Interviewer: The binder covers a mostly helical surface on a DUF892 family protein from Haloferacales, where acidic side chains give way to leucines and threonines.

The target sequence is: MLYDAADDPASLSTEELREAYEAQIRRAVERVGVETAAERTGVDESDVAAVADGPAPELRLEDAAELAALDGDAPDAETIVLEVRDHLLLGMTTGVLDVDTIASNVDLDLSGQEIQQAIEGRSAMTLHELAAIQRYIEERNDR

The starting minibinder, 70 residues long, is: DEEIREIIVRFLQEMRKAAYKSGDPKMLRAFRRLLRTFAAGDYAAFEEALREFKDEFYDIYEYIYREVFR

Folding the sequences together gives this model.
């Protein structure tokens, strides 16, 4: 879930990749409806409605995972978050990329330390931030 | 050394796919421990984790052993 929303993230813009995440989330939310999704996950109903309509660049990864987990075939939200973060770390390891390099090459208002905290799960990450980081890592590894 | 690193990275990629596809808590724990120790450059801890989890990933462990530790 989420990290695998697009077939070729390296070929997409940040916005296009974020839209792919949102499409996965929207499909899961539509299975039960916005009100039910909010009740089951504890995600604010306004945030659920925003991602259902799109765009929702500021939706947090943890909330996105809660909503995605409503899909009957999906893992639970904690597993989705772990898999996303593991995918990023493995991609950095594959490409010998450090967080300072990522910070210098993505258009985010984050330092290398803030990116490291987000990847490690010590701080929040938004869908926009996830898309920018994932896209960059995958572009670098596509060589 | 770079050839060995590429083998380990490929192994980690296959382990990730298998662990998350199965959902097995032991496989997930094994993969995450191996990834984190290798990414940190703590190769002593990586080798310890590899030995600890060899039964969960025996076929892949045997392949790495023959290519890396031969």
């Amino acid at each position: 879930m989420l990290y695998d929303a697009a077939d070729d993230p390296a070929s997409l813009s940040t916005e296009e990749l974020r839209e792919a995440y949102e499409a996965q989330i929207r499909r899961a939310v539509e299975r039960v409806g916005v009100e039910t999704a909010a009740e089951r996950t504890g995600v604010d109903e306004s945030d659920v409605a925003a991602v259902a309509d799109g765009p929702a660049p500021e939706l947090r990864l943890e909330d996105a995972a809660e909503l995605a987990a409503l899909d009957g075939d999906a893992p639970d939200a904690e597993t989705i978050v772990l898999e996303v973060r593991d995918h990023l770390l493995l991609g950095m390891t594959t490409g010998v990329l450090d967080v300072d390099t990522i910070a210098s090459n993505v258009d985010l208002d984050l330092s290398g330390q803030e990116i490291q905290q987000a990847i490690e799960g010590r701080s929040a990450m938004t869908l926009h931030e996830l898309a920018a980081i994932q896209r960059y890592i995958e572009e670098r590894n596509d060589r | 050394d770079e050839e060995i690193r590429e083998i380990i990275v490929r192994f980690l990629q296959e382990m990730r796919k298998a662990a998350y596809k199965s959902g097995d808590p032991k496989m997930l724990r094994a993969f995450r421990r191996l990834l984190r120790t290798f990414a940190a450059g703590d190769y002593a801890a990586f080798e310890e984790a590899l030995r600890e989890f060899k039964d969960e990933f025996y076929d892949i462990y045997e392949y790495i052993y023959r290519e890396v530790f031969r």

What are the comparisons based on?

Designer: The structures are computed predictions, and each outcome is judged from the modelled interface, not measured. Every variant is made from and compared with the best design so far, the template.

Interviewer: In binder helix 1, V9 rests against target T94. How does V9A affect affinity?

Designer: Predicted affinity decreases. Alanine still meets T94, and binder L12 and Y20 gain contacts, but binder R5 loses its hydrogen bond to the backbone of target T93. The smaller side chain may let the helix settle differently.

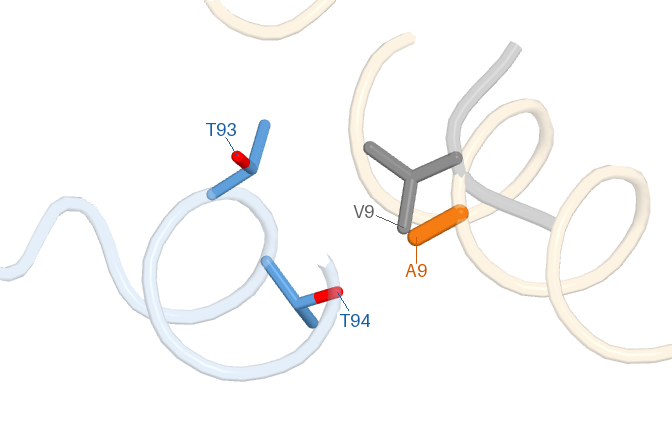
V9A beside target T93 and T94, with the old side chain gray, the new one orange and target residues blue, as in every close-up. Throughout, dashed lines are the polar contacts of just the one model drawn; a bond that most other predictions lack is treated as absent in the text.

Interviewer: L28, in binder helix 2, has no consistent target contact. Where does L28Q stand against the template?

Designer: Far ahead in the predictions, so it becomes the template. Q28 only grazes target T79, so direct contact hardly explains the gain. A neutral amide may suit this polar edge better than leucine does.

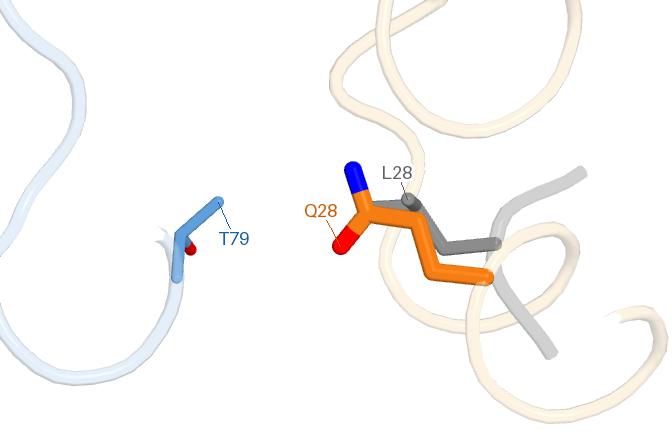
L28Q beside target T79.

Interviewer: Suppose binder Q28, with its light touch on target T79, takes the swap Q28E. What happens to binding?

Designer: It is expected to weaken. E28 puts a negative charge near target E83, which probably repels it. Binder R16 also loses two links it makes in the template, a hydrogen bond to target Y3 and a salt bridge to E83, and new contacts elsewhere apparently fail to compensate.

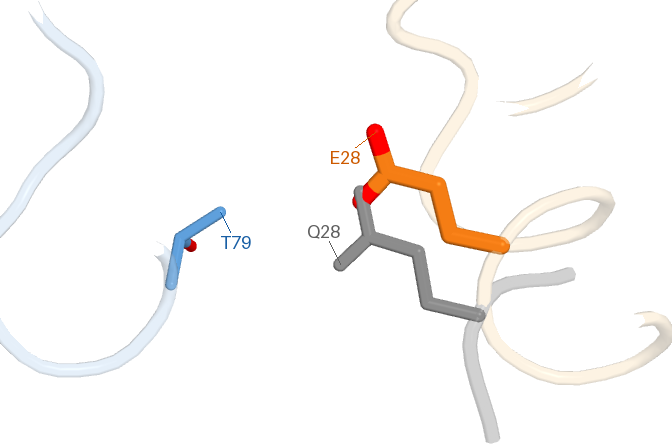
Q28E beside target T79.

Interviewer: R32, in binder helix 2, lies against target L82 and forms a salt bridge with D86. What is the effect of R32Y?

Designer: Computed affinity drops sharply. Tyrosine touches both residues but has no positive charge to pair with D86, which is the likely cost. Binder R16 again loses its links to target Y3 and E83.

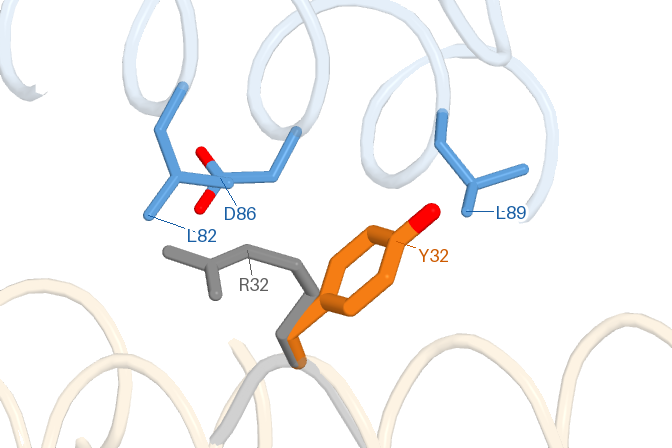
R32Y with target L82, D86 and L89.

Interviewer: Back at binder Q28, which brushes target T79, how does Q28H compare with the template?

Designer: It is predicted to fall far behind. Histidine finds no stable contact, binder Y20 leaves target T79, and binder R16 loses the same links. Perhaps a rigid ring fits this edge less well than a flexible amide.

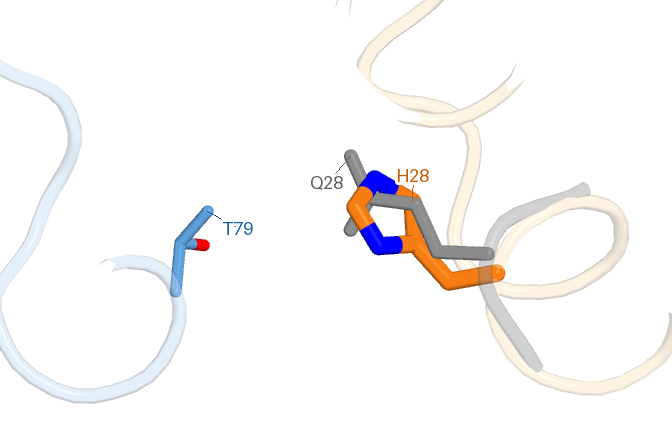
Q28H beside target T79.

Interviewer: L12, in binder helix 1, only just reaches target L90. What would L12N do?

Designer: Modelled binding weakens greatly, and the binder cannot be placed reliably on the target. So faint a contact doesn't explain that. Leucine may support the binder's own hydrophobic core, where polar asparagine, a poor helix former, would be disruptive.

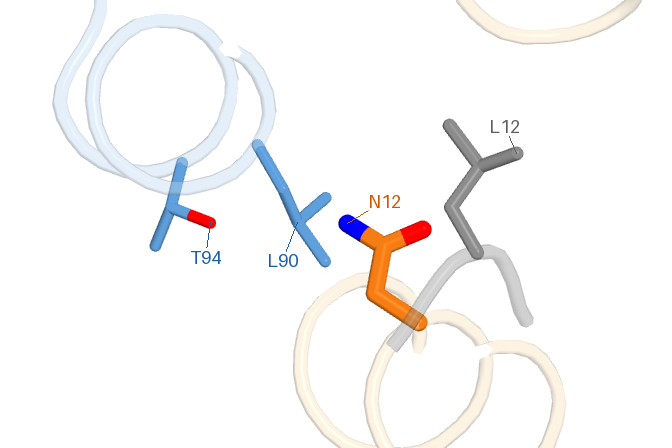
L12N laid onto the template's pose, with target L90 and T94.

Interviewer: A39, in binder helix 2, sits against target L89. Evaluate A39L.

Designer: Predicted affinity decreases steeply, and no dependable bound arrangement emerges. With no new contacts to read, I can only infer that branched leucine is too bulky for the space alanine occupies.

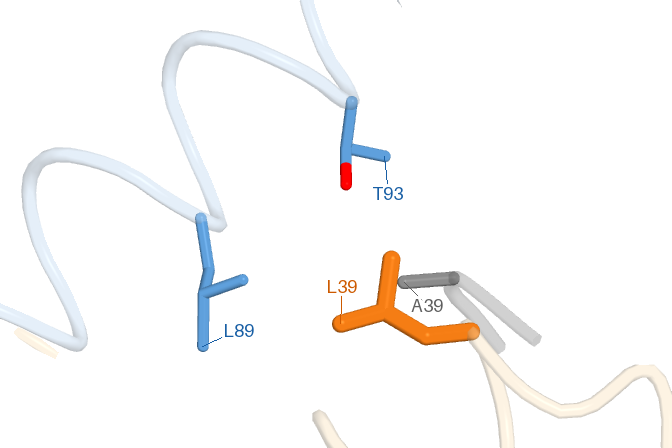
A39L with target L89 and T93.

Interviewer: Its binder neighbour F38 presses on target T93. Where does F38V stand?

Designer: Behind the template, by prediction. Valine scarcely reaches T93, and binder Q13 loses both its contact with target L90 and its hydrogen bond to T94. The large ring probably fills space that keeps this end of the interface seated.

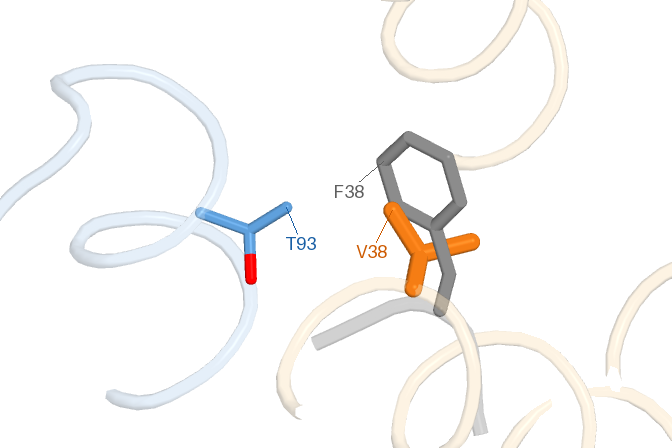
F38V beside target T93.

Interviewer: Y20, in binder helix 1, lies across target T79, E83 and D86 and hydrogen-bonds to D86. Suppose Y20F is introduced.

Designer: Binding is expected to be much weaker. Only the hydroxyl is removed, yet the ring gives up those contacts and merely skims target Y3. Binder R16 loses its salt bridge to target E83, and binder F31 its contact with D86. The hydroxyl seems to anchor the ring on this acidic patch.

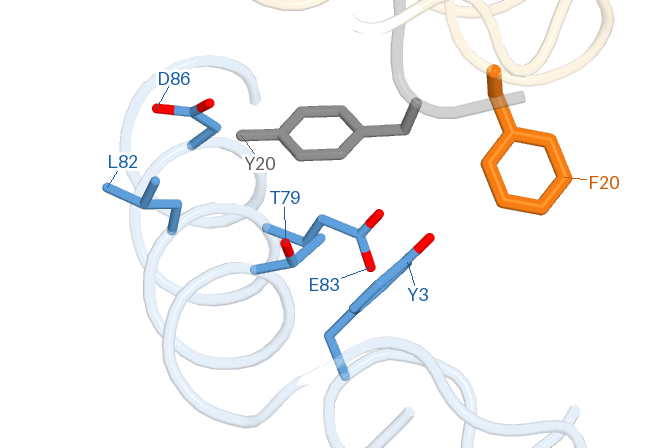
Y20F with target Y3, T79, L82, E83 and D86.

Interviewer: Returning to binder A39, against target L89, how does A39M affect affinity?

Designer: Computed affinity decreases. Methionine keeps the L89 contact, but binder L35 comes away from target D86. A flexible chain may be easier to accommodate than leucine, though both swaps suggest that there is little room here.

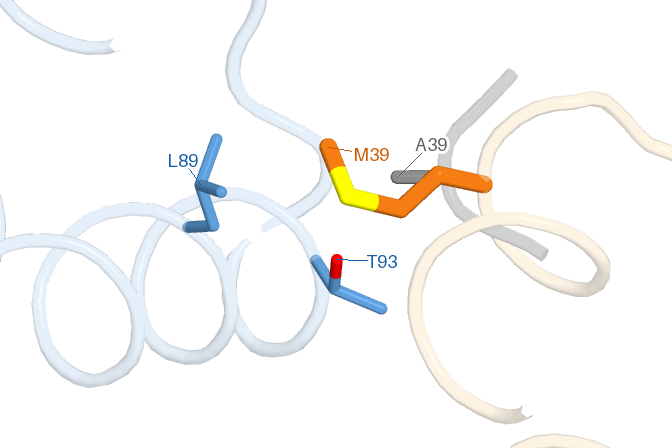
A39M with target L89 and T93.

Interviewer: L35, in binder helix 2, nestles among target D86, L89 and L90. Where does L35A rank?

Designer: Far behind in predicted binding. Alanine retains only L89, and binder Q13 and R16 lose their hydrogen bonds to target T94 and Y3, respectively. Shortening the side chain likely leaves a hollow in the middle of the interface.

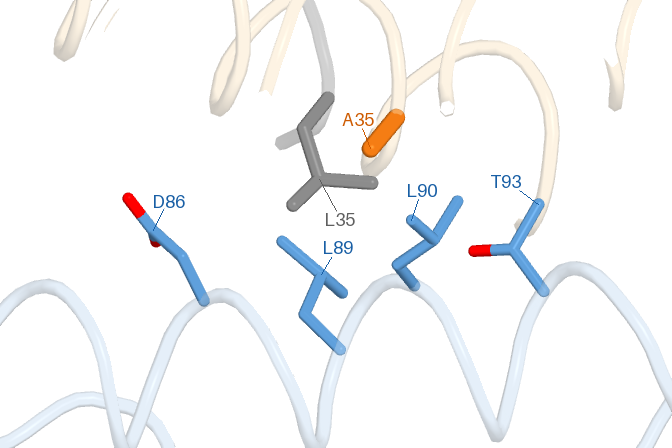
L35A with target D86, L89, L90 and T93.

Interviewer: What if binder V9, still resting on target T94, takes the swap V9L?

Designer: Little change is predicted, so the template keeps valine. Leucine holds the T94 contact, while gains and losses elsewhere appear to cancel: binder A39 reaches target T93, for instance, but binder Q13 loses its hydrogen bond to T94. This position seems to tolerate growth better than shrinkage.

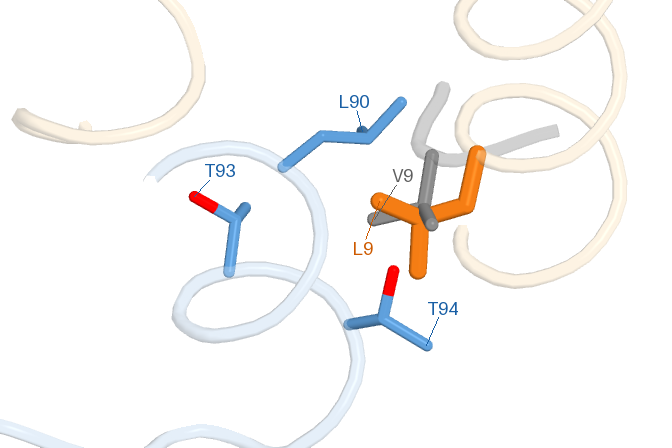
V9L with target L90, T93 and T94.

Interviewer: R5, early in binder helix 1, hydrogen-bonds to the backbone of target T93. What effect does R5V have?

Designer: Modelled affinity decreases. Valine makes no lasting target contact, and the other contacts are unchanged. The likely cause is the missing hydrogen bond, which a short nonpolar side chain cannot supply.

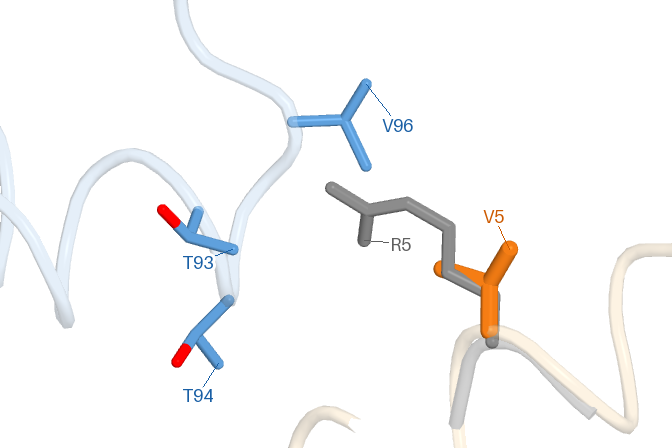
R5V with target T93, T94 and V96.

Interviewer: P25, in binder helix 2, has no regular contact with the target. How does P25K compare?

Designer: It is predicted to be ahead, and joins L28Q in the template. K25 forms a salt bridge with D76 in a target loop, so the gain plausibly comes from pairing with another acidic group. Replacing proline may also help the helix.

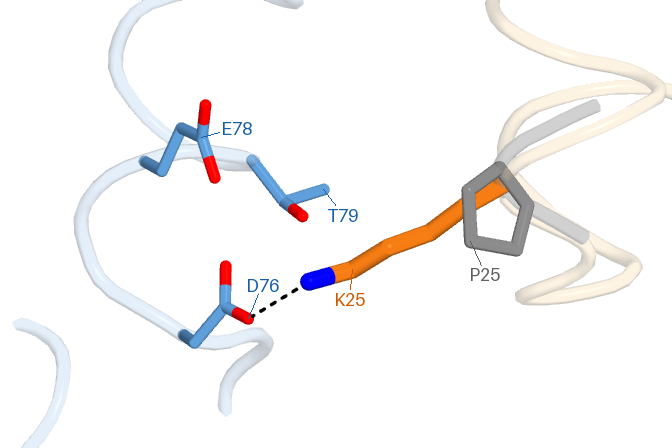
P25K with target D76, E78 and T79.

Interviewer: R16, in binder helix 1, has a hydrogen bond to target Y3, a salt bridge to E83 and a contact with L90. What would happen with R16F?

Designer: Binding is expected to improve, and this swap is carried forward too. Phenylalanine gives up the polar links but fits against target Y3, E83, D86, H87 and L90. That broad packing probably outweighs bonds for which water competes.

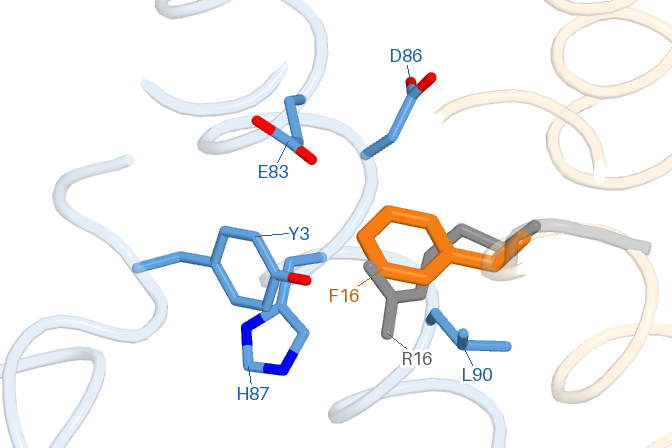
R16F with target Y3, E83, D86, H87 and L90.

Interviewer: Q13, in binder helix 1, touches target L90 and hydrogen-bonds to T94. Evaluate Q13R.

Designer: There is no discernible effect on predicted affinity, so glutamine stays. Arginine keeps the L90 contact without the hydrogen bond, which suggests that this bond is dispensable here.

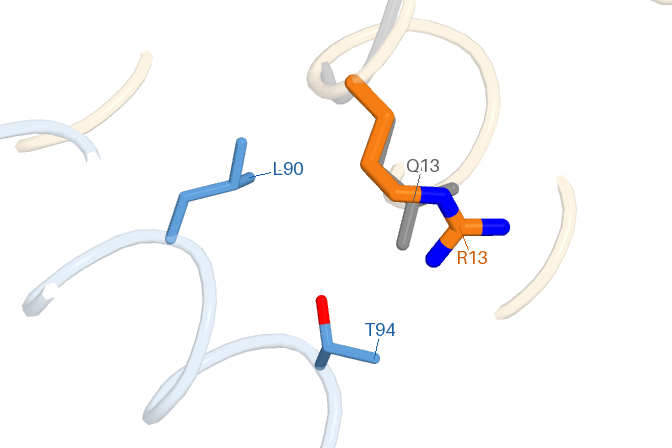
Q13R with target L90 and T94.

Interviewer: Binder L35 still meets target D86, L89 and L90. Where does L35G stand against this template?

Designer: Far behind, as modelled. Glycine makes only glancing contact with target L89 and T93, binder A39 leaves L89, and binder Q13 loses its bond to target T94. As with alanine, lost packing is the likely cause, and glycine may loosen the helix as well.

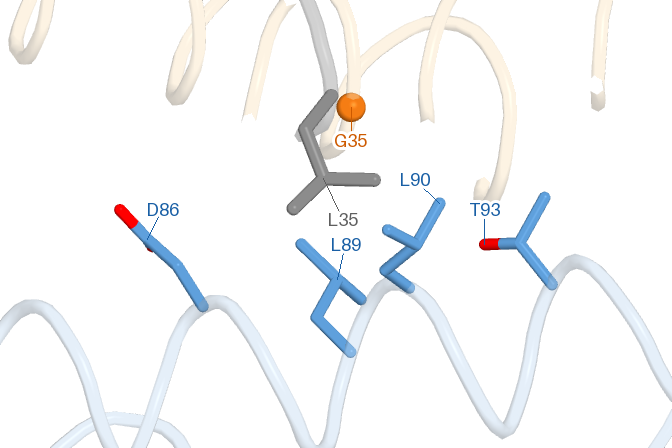
L35G with target D86, L89, L90 and T93.

Interviewer: Which design is best overall?

Designer: The one carrying L28Q, P25K and R16F. It is predicted to bind far better than the starting design, and its interface is modelled with confidence.

Its sequence is: DEEIREIIVRFLQEMFKAAYKSGDKKMQRAFRRLLRTFAAGDYAAFEEALREFKDEFYDIYEYIYREVFR

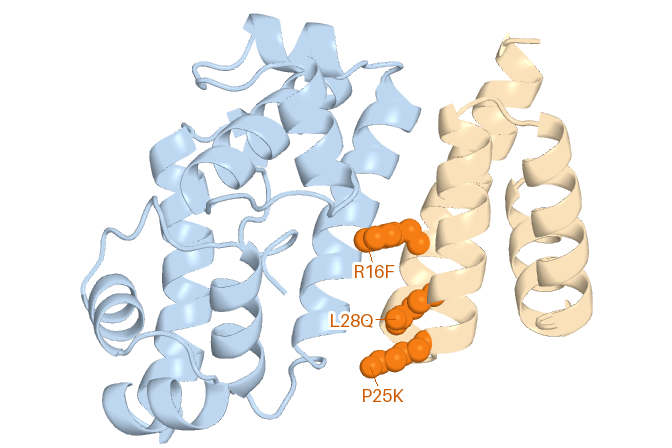
The whole final complex, with the target pale blue, the binder pale orange and the side chains from R16F, P25K and L28Q as orange spheres.

Interviewer: What does this target want from a binder?

Designer: The predictions favor a well-filled hydrophobic centre, with binder L35 against target L89 and L90 and binder F16 spanning the surface from target Y3 to L90. For the acidic stretch they favor specific polar partners: the hydroxyl of binder Y20 and the charge of binder R32 at target D86, and binder K25, which in the final model pairs with both target D76 and E78. At target T93 and T94, they favor a long hydrogen-bond donor at binder position 5, valine or leucine at 9, and a large ring at 38.

Elsewhere on the binder, they prefer small alanine at 39, and leucine at 12 and glutamine at 28 even though those two hardly reach the target. Position 13 accepts glutamine or arginine. The swaps they count against are shrinking binder positions 5, 9, 35 or 38, enlarging 39, putting asparagine at 12 or glutamate or histidine at 28, and removing the hydroxyl or the positive charge that meets target D86.